# Reshaping a nanobody against phosphoheptose isomerase 1

The surface this nanobody covers on bacterial phosphoheptose isomerase 1 is built from helices and their neighbouring loops. It mixes glutamate, aspartate, lysine and arginine with a few leucines, offering both polar partners and places to pack.

The target sequence: MSDTAFAENYLSKLTELLPKLDREKLGQTIAKMREVRDNDKTIYICGNGGSASIASQMVVDIVKGASYQKKKRFKMIGLTDSMSTLSAYANDVGYDIVFLEPLKNFAVKGDMLITISGSGNSANVLRATEYANEIGVTTVGLTTGDGGKLKDLVDIPLTLPSNHMGHLEDSFFIMSHVLCYAFMEAD

The starting nanobody: DVQLVESGGGLVHPGGSLRLSCAASGRSASTFSMGWFRQAPGKDREFVAAITRYTERIYYADSVQGRFTISRDNDKNSVYLQMNSLKPEDTAVYYCAAGAHLIRYYYSGGDAYWGRGTQVTVSS

In silico complex, binder last:
């Protein structure tokens, strides 16, 4: 396969995936984000590895992009954005609780948690999601494949039917931008 | 997709003990928080106890605190309710429940999976 043929094949497969994104659940997520903003509540977001990078990008888009020079502003916190906090919990206690424990400090009923996990089975994501559910925080899960356990635990599952690591992360960024641009362009 | 089967109910004198068991099966048998609700004749179904799957937190209704103990065996996908110091007012059908929002209690367990129930009767 030539390098050009590889690029074409990659993009063609990604293009086939995009129509399968659940537009109704994206709409539900946008509506809940608006409610959270309008009630002065906070959105938390987390994921591991590349999903942490996507989470941090969404924080930028929402805290700056959807908030700067706007009458109503978002409060959003990425649970991986304080590397010091993450590493302290991971080193001293364990990696399985690194998203859960900060939620105990900040999260209240009416807040929102967005989780990004390709497998839907990451222990730190599942623990945080379960805790959010316990305290009345609305949960959203971006997952792939069969959605793992996370799909069944969250209020709003956004599951992509793909097992390709590159395409799933591309699609997570695309969904993140759909959610963010709803407020930067259409709000 | 979770199926729940309760067992261990029966007739017991006041002050006695019973141990309820609930086995979960199905594709999502290990995914959810599990717990117990009860319904006496002519009354609404009420929360008794629950144990979460991943955070391992335990919740009790005030009326059973200190008398009932919930526990979970993750290898068997089972939850247990040890009921001690039983009173006539504990008489009810006890239902096992599993769900993502079991503790949140949006719709009195409307999103939950339910067992068929097991009768507990406390009387002389």
């Amino acid at each position: 396969m030539s390098d050009t043929a590889f690029a074409e094949n990659y993009l063609s497969k990604l293009t086939e995936l995009l129509p399968k994104l659940d537009r109704e659940k994206l709409g539900q997520t946008i509506a809940k984000m608006r409610e959270v903003r309008d009630n002065d509540k906070t959105i938390y977001i987390c994921g591991n590895g590349g999903s942490a990078s996507i989470a941090s990008q969404m924080v930028v888009d929402i805290v700056k992009g959807a908030s700067y020079q706007k009458k109503k502003r978002f409060k959003m916190i990425g649970l991986t954005d304080s590397m010091s906090t993450l590493s302290a919990y991971a080193n001293d206690v364990g990696y399985d609780i690194v998203f859960l424990e900060p939620l105990k400090n900040f999260a209240v009923k009416g807040d929102m948690l967005i989780t990004i996990s390709g497998s839907g089975n990451s222990a730190n994501v599942l623990r945080a999601t379960e805790y959010a559910n316990e305290i009345g925080v609305t949960t959203v899960g971006l997952t792939t494949g069969d959605g793992g356990k996370l799909k069944d635990l969250v209020d709003i599952p956004l599951t992509l039917p793909s097992n390709h690591m590159g395409h799933l992360e591309d699609s997570f960024f695309i969904m993140s931008h759909v959610l963010c641009y709803a407020f930067m362009e259409a709000d | 997709d979770v199926q729940l089967v309760e067992s261990g109910g029966g007739l017991v004198h006041p002050g006695g003990s019973l141990r309820l068991s609930c086995a979960a099966s199905g594709r999502s048998a290990s995914t959810f928080s599990m717990g117990w609700f009860r319904q006496a004749p002519g009354k609404d179904r009420e929360f008794v106890a629950a144990i979460t799957r991943y955070t391992e937190r335990i919740y009790y209704a005030d009326s059973v605190q200190g008398r009932f103990t919930i526990s979970r065996d993750n290898d068997k996908n089972s939850v247990y309710l040890q009921m001690n110091s039983l009173k006539p007012e504990d008489t009810a059908v006890y239902y096992c429940a599993a769900g993502a929002h079991l503790i949140r209690y949006y719709y009195s367990g409307g999103d939950a999976y339910w067992g068929r129930g097991t009768q507990v009767t406390v009387s002389s």

Residues are numbered sequentially along each chain, without an antibody scheme. All structures and outcomes here are model predictions, plausible but untested by experiment. Each mutant is made from, and compared with, the reference: the best design so far, initially the starting nanobody.

## F32E/Y54G/R57E

Does F32E/Y54G/R57E bind better or worse than the reference? Far worse, the model predicts, and it finds no reliable pose.

In the reference, the binder's Phe32 rests on target Asp152, its Tyr54 lies against Leu126, Arg127, Glu130 and Leu153, and its Arg57 forms a salt bridge with Glu134. Glycine removes a broadly packed ring, while both new glutamates would face acids. Any of these could hurt.

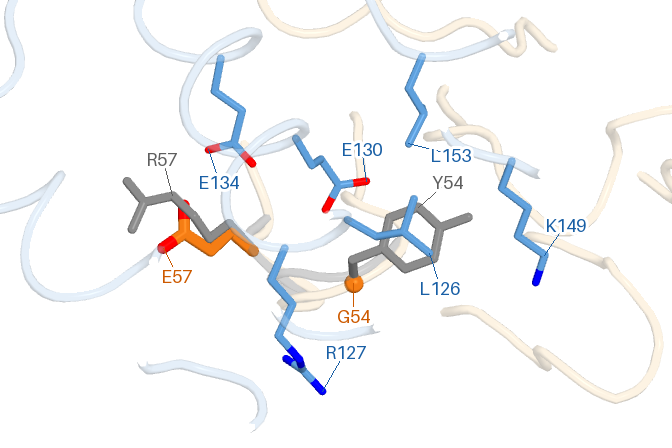
Y54G and R57E laid onto the earlier pose near target Leu126, Arg127, Glu130, Glu134 and Leu153, with old side chains gray, new ones orange and target residues blue. Dashes in these pictures mark polar contacts in a single prediction; the text goes by what most predictions agree on, which may be fewer bonds.

## E56H/R104F

Does E56H/R104F compromise binding? Yes, severely in the prediction, with no convincing placement.

The binder's Glu56 only grazes target Glu130. Its Arg104, however, hydrogen-bonds to Asn133 and the Val137 backbone, packs against Gly136 and pairs with Asp155. Phenylalanine offers neither charge nor hydrogen bond donors, making it the likelier culprit.

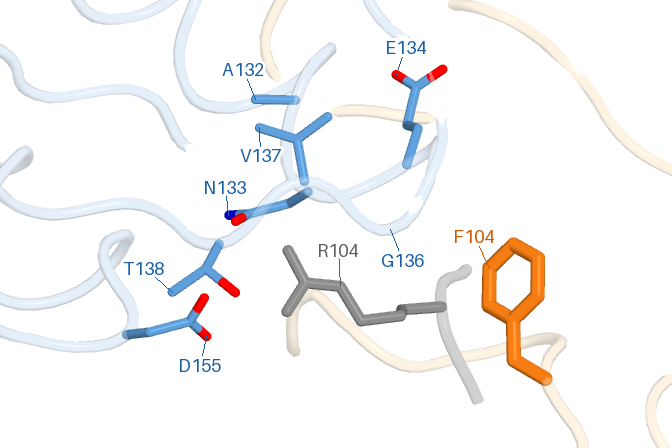
R104F laid onto the earlier pose near target Asn133, Gly136, Val137 and Asp155.

## S30T/Y59R/R104Y

Does S30T/Y59R/R104Y enhance binding? No, predicted binding falls sharply, and the pose is uncertain.

The binder's Ser30 brushes target Lys149 in the reference, and its Tyr59 hydrogen-bonds to Glu134. A tyrosine at 104 cannot reproduce arginine's salt bridge with target Asp155, though the other swaps may share the blame.

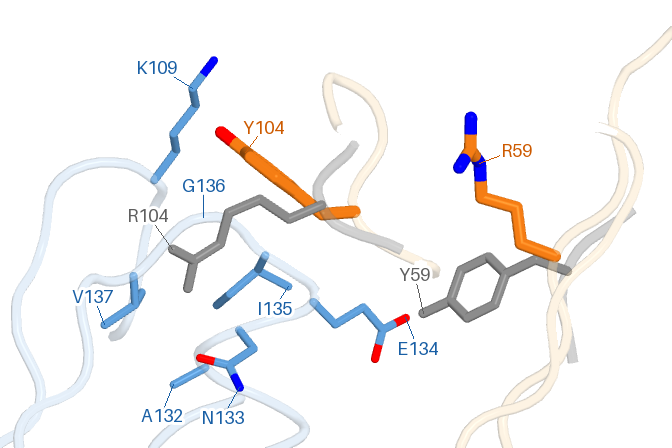
R104Y and Y59R near target Lys109, Asn133, Glu134 and Gly136.

## T31V

What is the verdict on T31V? Neutral in the model, so the reference stays.

Valine is shaped like threonine and packs against the same target residue, Lys149, suggesting that the hydroxyl is dispensable. Nearby, the binder's Thr52 gains a hydrogen bond to target Glu130 as Ser33 loses one. Binder Arg104 also gives up a bond to Asn133.

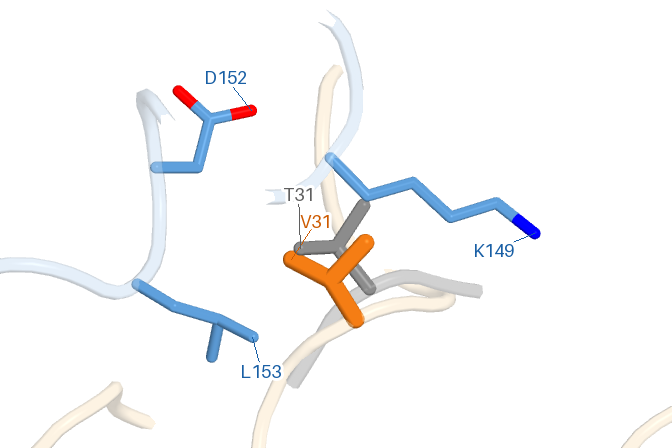
T31V beside target Lys149, Asp152 and Leu153.

## S28I/R53D/Y59H

Does S28I/R53D/Y59H weaken or strengthen the grip? It is expected to weaken it greatly, leaving no trustworthy pose.

The binder's Ser28 and Tyr59 normally hydrogen-bond to target Asp152 and Glu134, and the Arg53 backbone bonds to Glu130. Aspartate at 53 might relieve repulsion from target Lys149, but it also brings an acid toward Glu130. The swaps' effects cannot be separated.

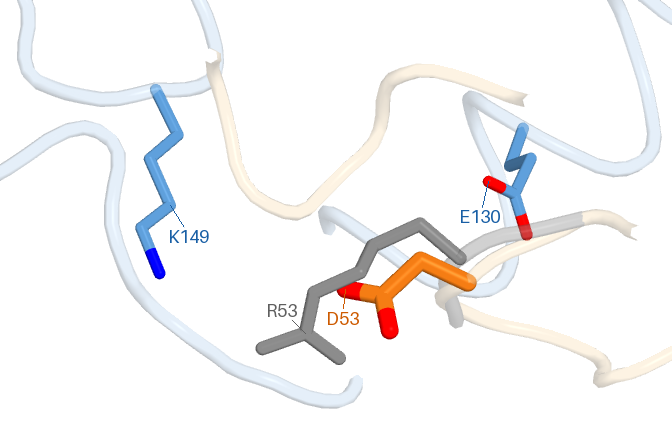
R53D laid onto the earlier pose near target Glu130 and Lys149.

## R104G

Would R104G impair recognition of the target? Yes, predicted recognition is plainly worse.

Binder Gly104 only skims target Glu134, and arginine's bonds to Asn133, Val137 and Asp155 are gone. The binder's Tyr105 settles against Lys109 and Gly136, apparently without making up the loss. This lone swap shows that the arginine matters, consistent with both aromatic replacements.

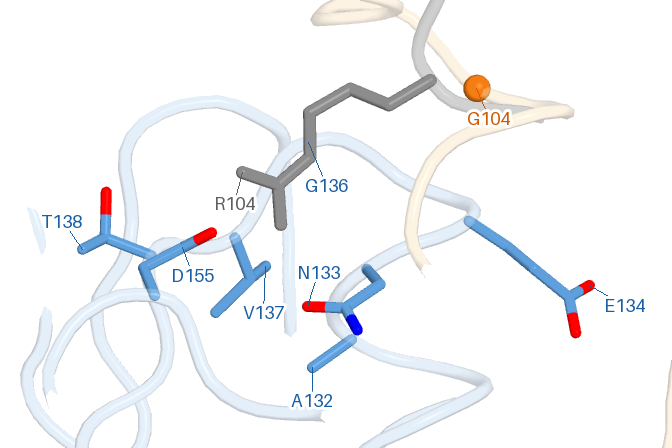
R104G near target Asn133, Glu134, Val137 and Asp155.

## T31V/Y54F

Does T31V/Y54F bind better or worse than the reference? Better, by prediction, and it becomes the new reference.

Binder Phe54 keeps tyrosine's packing and its backbone hydrogen bonds to target Arg127 and Glu130, and now also reaches Lys149. Binder Val31 adds packing against Asp152, while Phe32 loses that contact and Ser28 trades its hydrogen bond there for packing.

Since T31V alone is neutral, the gain points to Y54F, possibly in concert with valine. A ring without a hydroxyl may sit more comfortably among the target's leucines and the hydrocarbon stems of its charged residues.

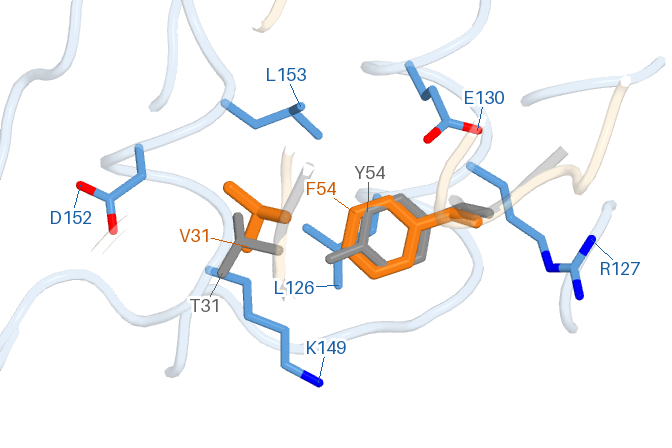
Y54F and T31V near target Leu126, Arg127, Glu130, Lys149, Asp152 and Leu153.

## R53G/I103D/Y105F

Does R53G/I103D/Y105F compromise binding? Yes, heavily in the model, which cannot settle on a pose.

The binder's Arg53 holds target Glu130 through its backbone, and glycine could loosen that loop. Binder Ile103 lightly touches Glu134, where an aspartate might be repelled. Tyr105 has no lasting target contact here, so the other swaps are the more obvious suspects.

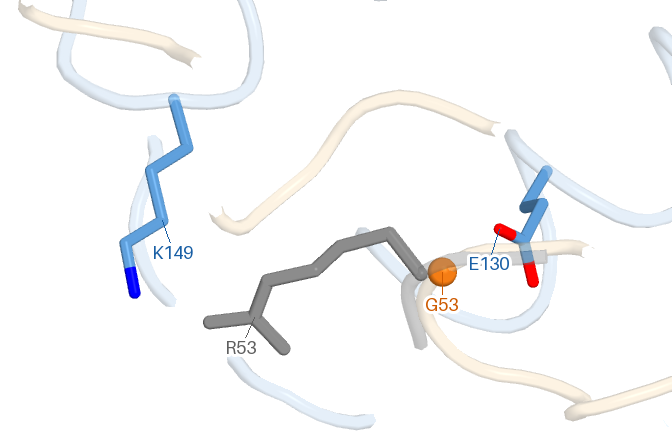
R53G near target Glu130 and Lys149.

## S28N

Does S28N enhance binding? No, computed binding is essentially unaltered, and the swap is not kept.

Like serine, binder Asn28 packs against target Asp152, while binder Tyr59 gains some packing on Glu134. Either small polar residue seems adequate at 28.

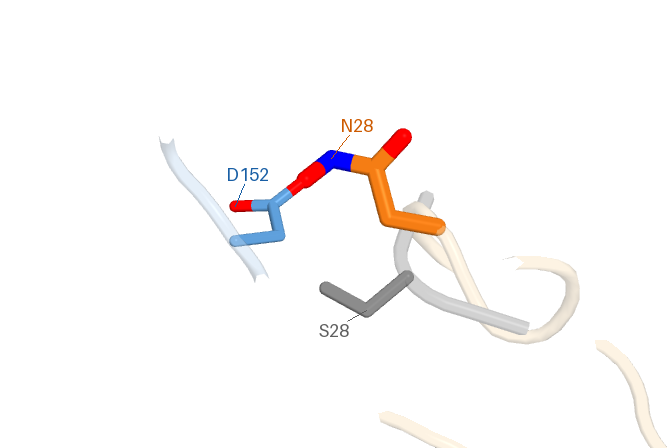
S28N beside target Asp152.

## R27Q

Where does R27Q leave things? About level in the prediction, so the arginine stays.

In this reference, binder Arg27 forms a salt bridge with target Asp152 and hydrogen-bonds to the Asp146 backbone, but sits near the positive Lys151. Gln27 merely grazes Lys151 and Asp152. Lost attraction and relieved repulsion may cancel.

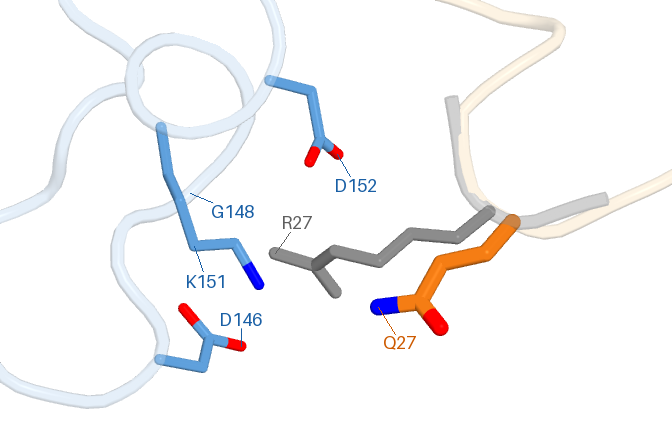
R27Q near target Asp146, Lys151 and Asp152.

## V31T/F54I/E56G

Does V31T/F54I/E56G loosen or tighten the hold? The model says it loosens it, and the reference stands.

Binder Ile54 still meets target Leu126 and Glu130, but loses the ring's packing on Arg127, Lys149 and Leu153, along with the backbone bond to Arg127. Binder Thr31 shifts from Asp152 to Leu153 while keeping Lys149, and Gly56 gives up a faint touch on Glu130. The shrunken footprint at 54 is the likeliest cause, although no mutant isolates it.

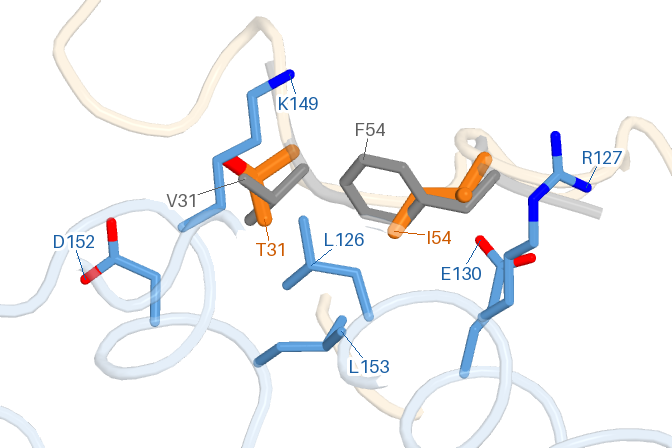
F54I and V31T near target Leu126, Arg127, Glu130, Lys149 and Leu153.

## A100I

Is it true that A100I impairs recognition? No, recognition is predicted to improve, and this mutant takes over as the reference.

Binder Ala100 packs against target Leu153 and makes a backbone hydrogen bond to Asn133. Ile100 loses that bond but keeps the leucine, which binder Val31 now touches too. The larger side chain probably completes a hydrophobic cluster worth more than the lost bond.

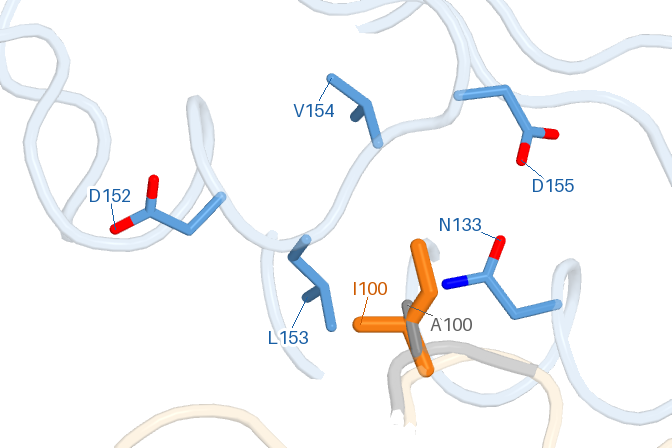
A100I near target Asn133 and Leu153.

## R57K/Y105I/S108D

Is R57K/Y105I/S108D a better or worse binder than the reference? Better in the model, and all of its swaps carry forward.

Binder Asp108 packs against target Lys109, where serine had no lasting contact, plausibly helped by opposite charges. Yet binder Lys57 loses arginine's salt bridge with Glu134, and Ile105 loses tyrosine's packing on Lys109. The binder's Arg104 gains packing on Glu134 but drops its bond to the Asn133 backbone. These contacts do not fully explain the gain, and no single swap can claim it.

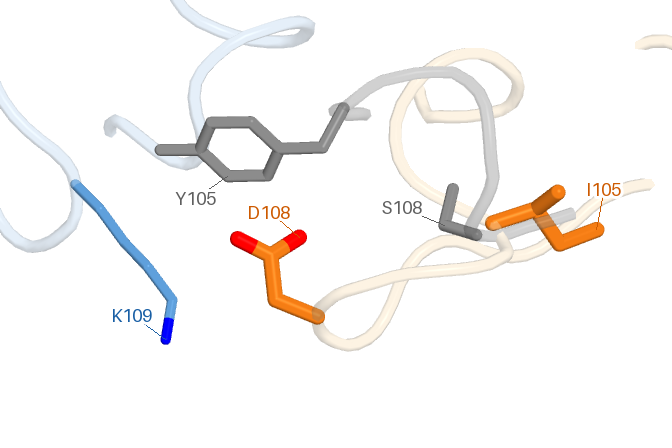
Y105I and S108D near target Lys109, with the old binder laid onto the new pose.

## E56V

Does E56V compromise binding? No, it is predicted to match the reference, which stays in place.

Glutamate and valine at binder position 56 both only brush target Glu130. Removing the charge makes little difference, probably because the side chain is peripheral.

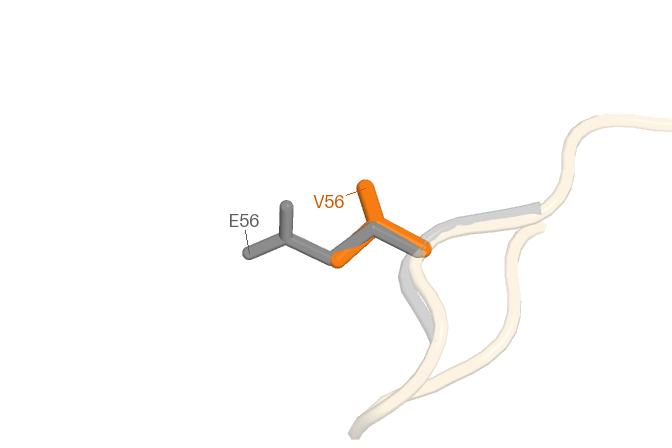
E56V, with no target residue close enough to be drawn.

## I100D/H101Y

Does I100D/H101Y enhance binding? No, computed binding drops steeply, with no dependable pose.

Aspartate at binder position 100 would put a charge against target Leu153. Tyrosine replaces binder His101, which packs on Asn133 and hydrogen-bonds to Asp155, and its longer side chain may not fit that arrangement. Either swap could be responsible.

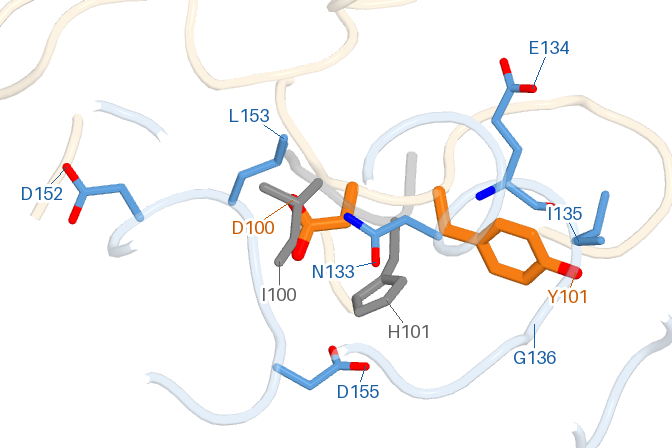
H101Y and I100D laid onto the earlier pose near target Asn133, Leu153 and Asp155.

## The resulting design

The best design overall carries T31V/Y54F/R57K/A100I/Y105I/S108D. It is predicted to bind far better than the starting nanobody, with a confidently modelled interface.

Its sequence: DVQLVESGGGLVHPGGSLRLSCAASGRSASVFSMGWFRQAPGKDREFVAAITRFTEKIYYADSVQGRFTISRDNDKNSVYLQMNSLKPEDTAVYYCAAGIHLIRIYYDGGDAYWGRGTQVTVSS

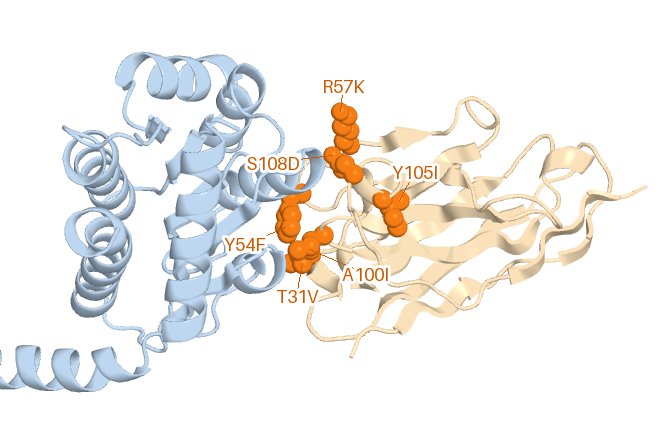
The whole final complex, with the target pale blue, the binder pale orange and side chains that differ from the start shown as orange spheres.

## What this target wants

The predictions favor hydrophobic packing around target Leu153 and Leu126. The binder supplies it with phenylalanine at 54 and isoleucine at 100, joined by valine at 31, which is neutral alone.

Polar contacts surround that cluster. Binder residues 52 to 55 hydrogen-bond to target Glu130, largely through their backbone, while Tyr59 and the binder's Tyr107 bond to Glu134, and His101 to Asp155. Arginine is the favored residue at 104, though in the final model it mainly packs against Glu134 and Gly136. Aspartate at 108 suits target Lys109, but its benefit is not isolated. Binder positions 27, 28 and 56 tolerate the single swaps tried.

The predictions argue against removing Arg104. Less directly, from combined swaps, they also discourage losing the ring at 54, placing a charge against Leu153, or bringing new acids toward Glu130 and Glu134.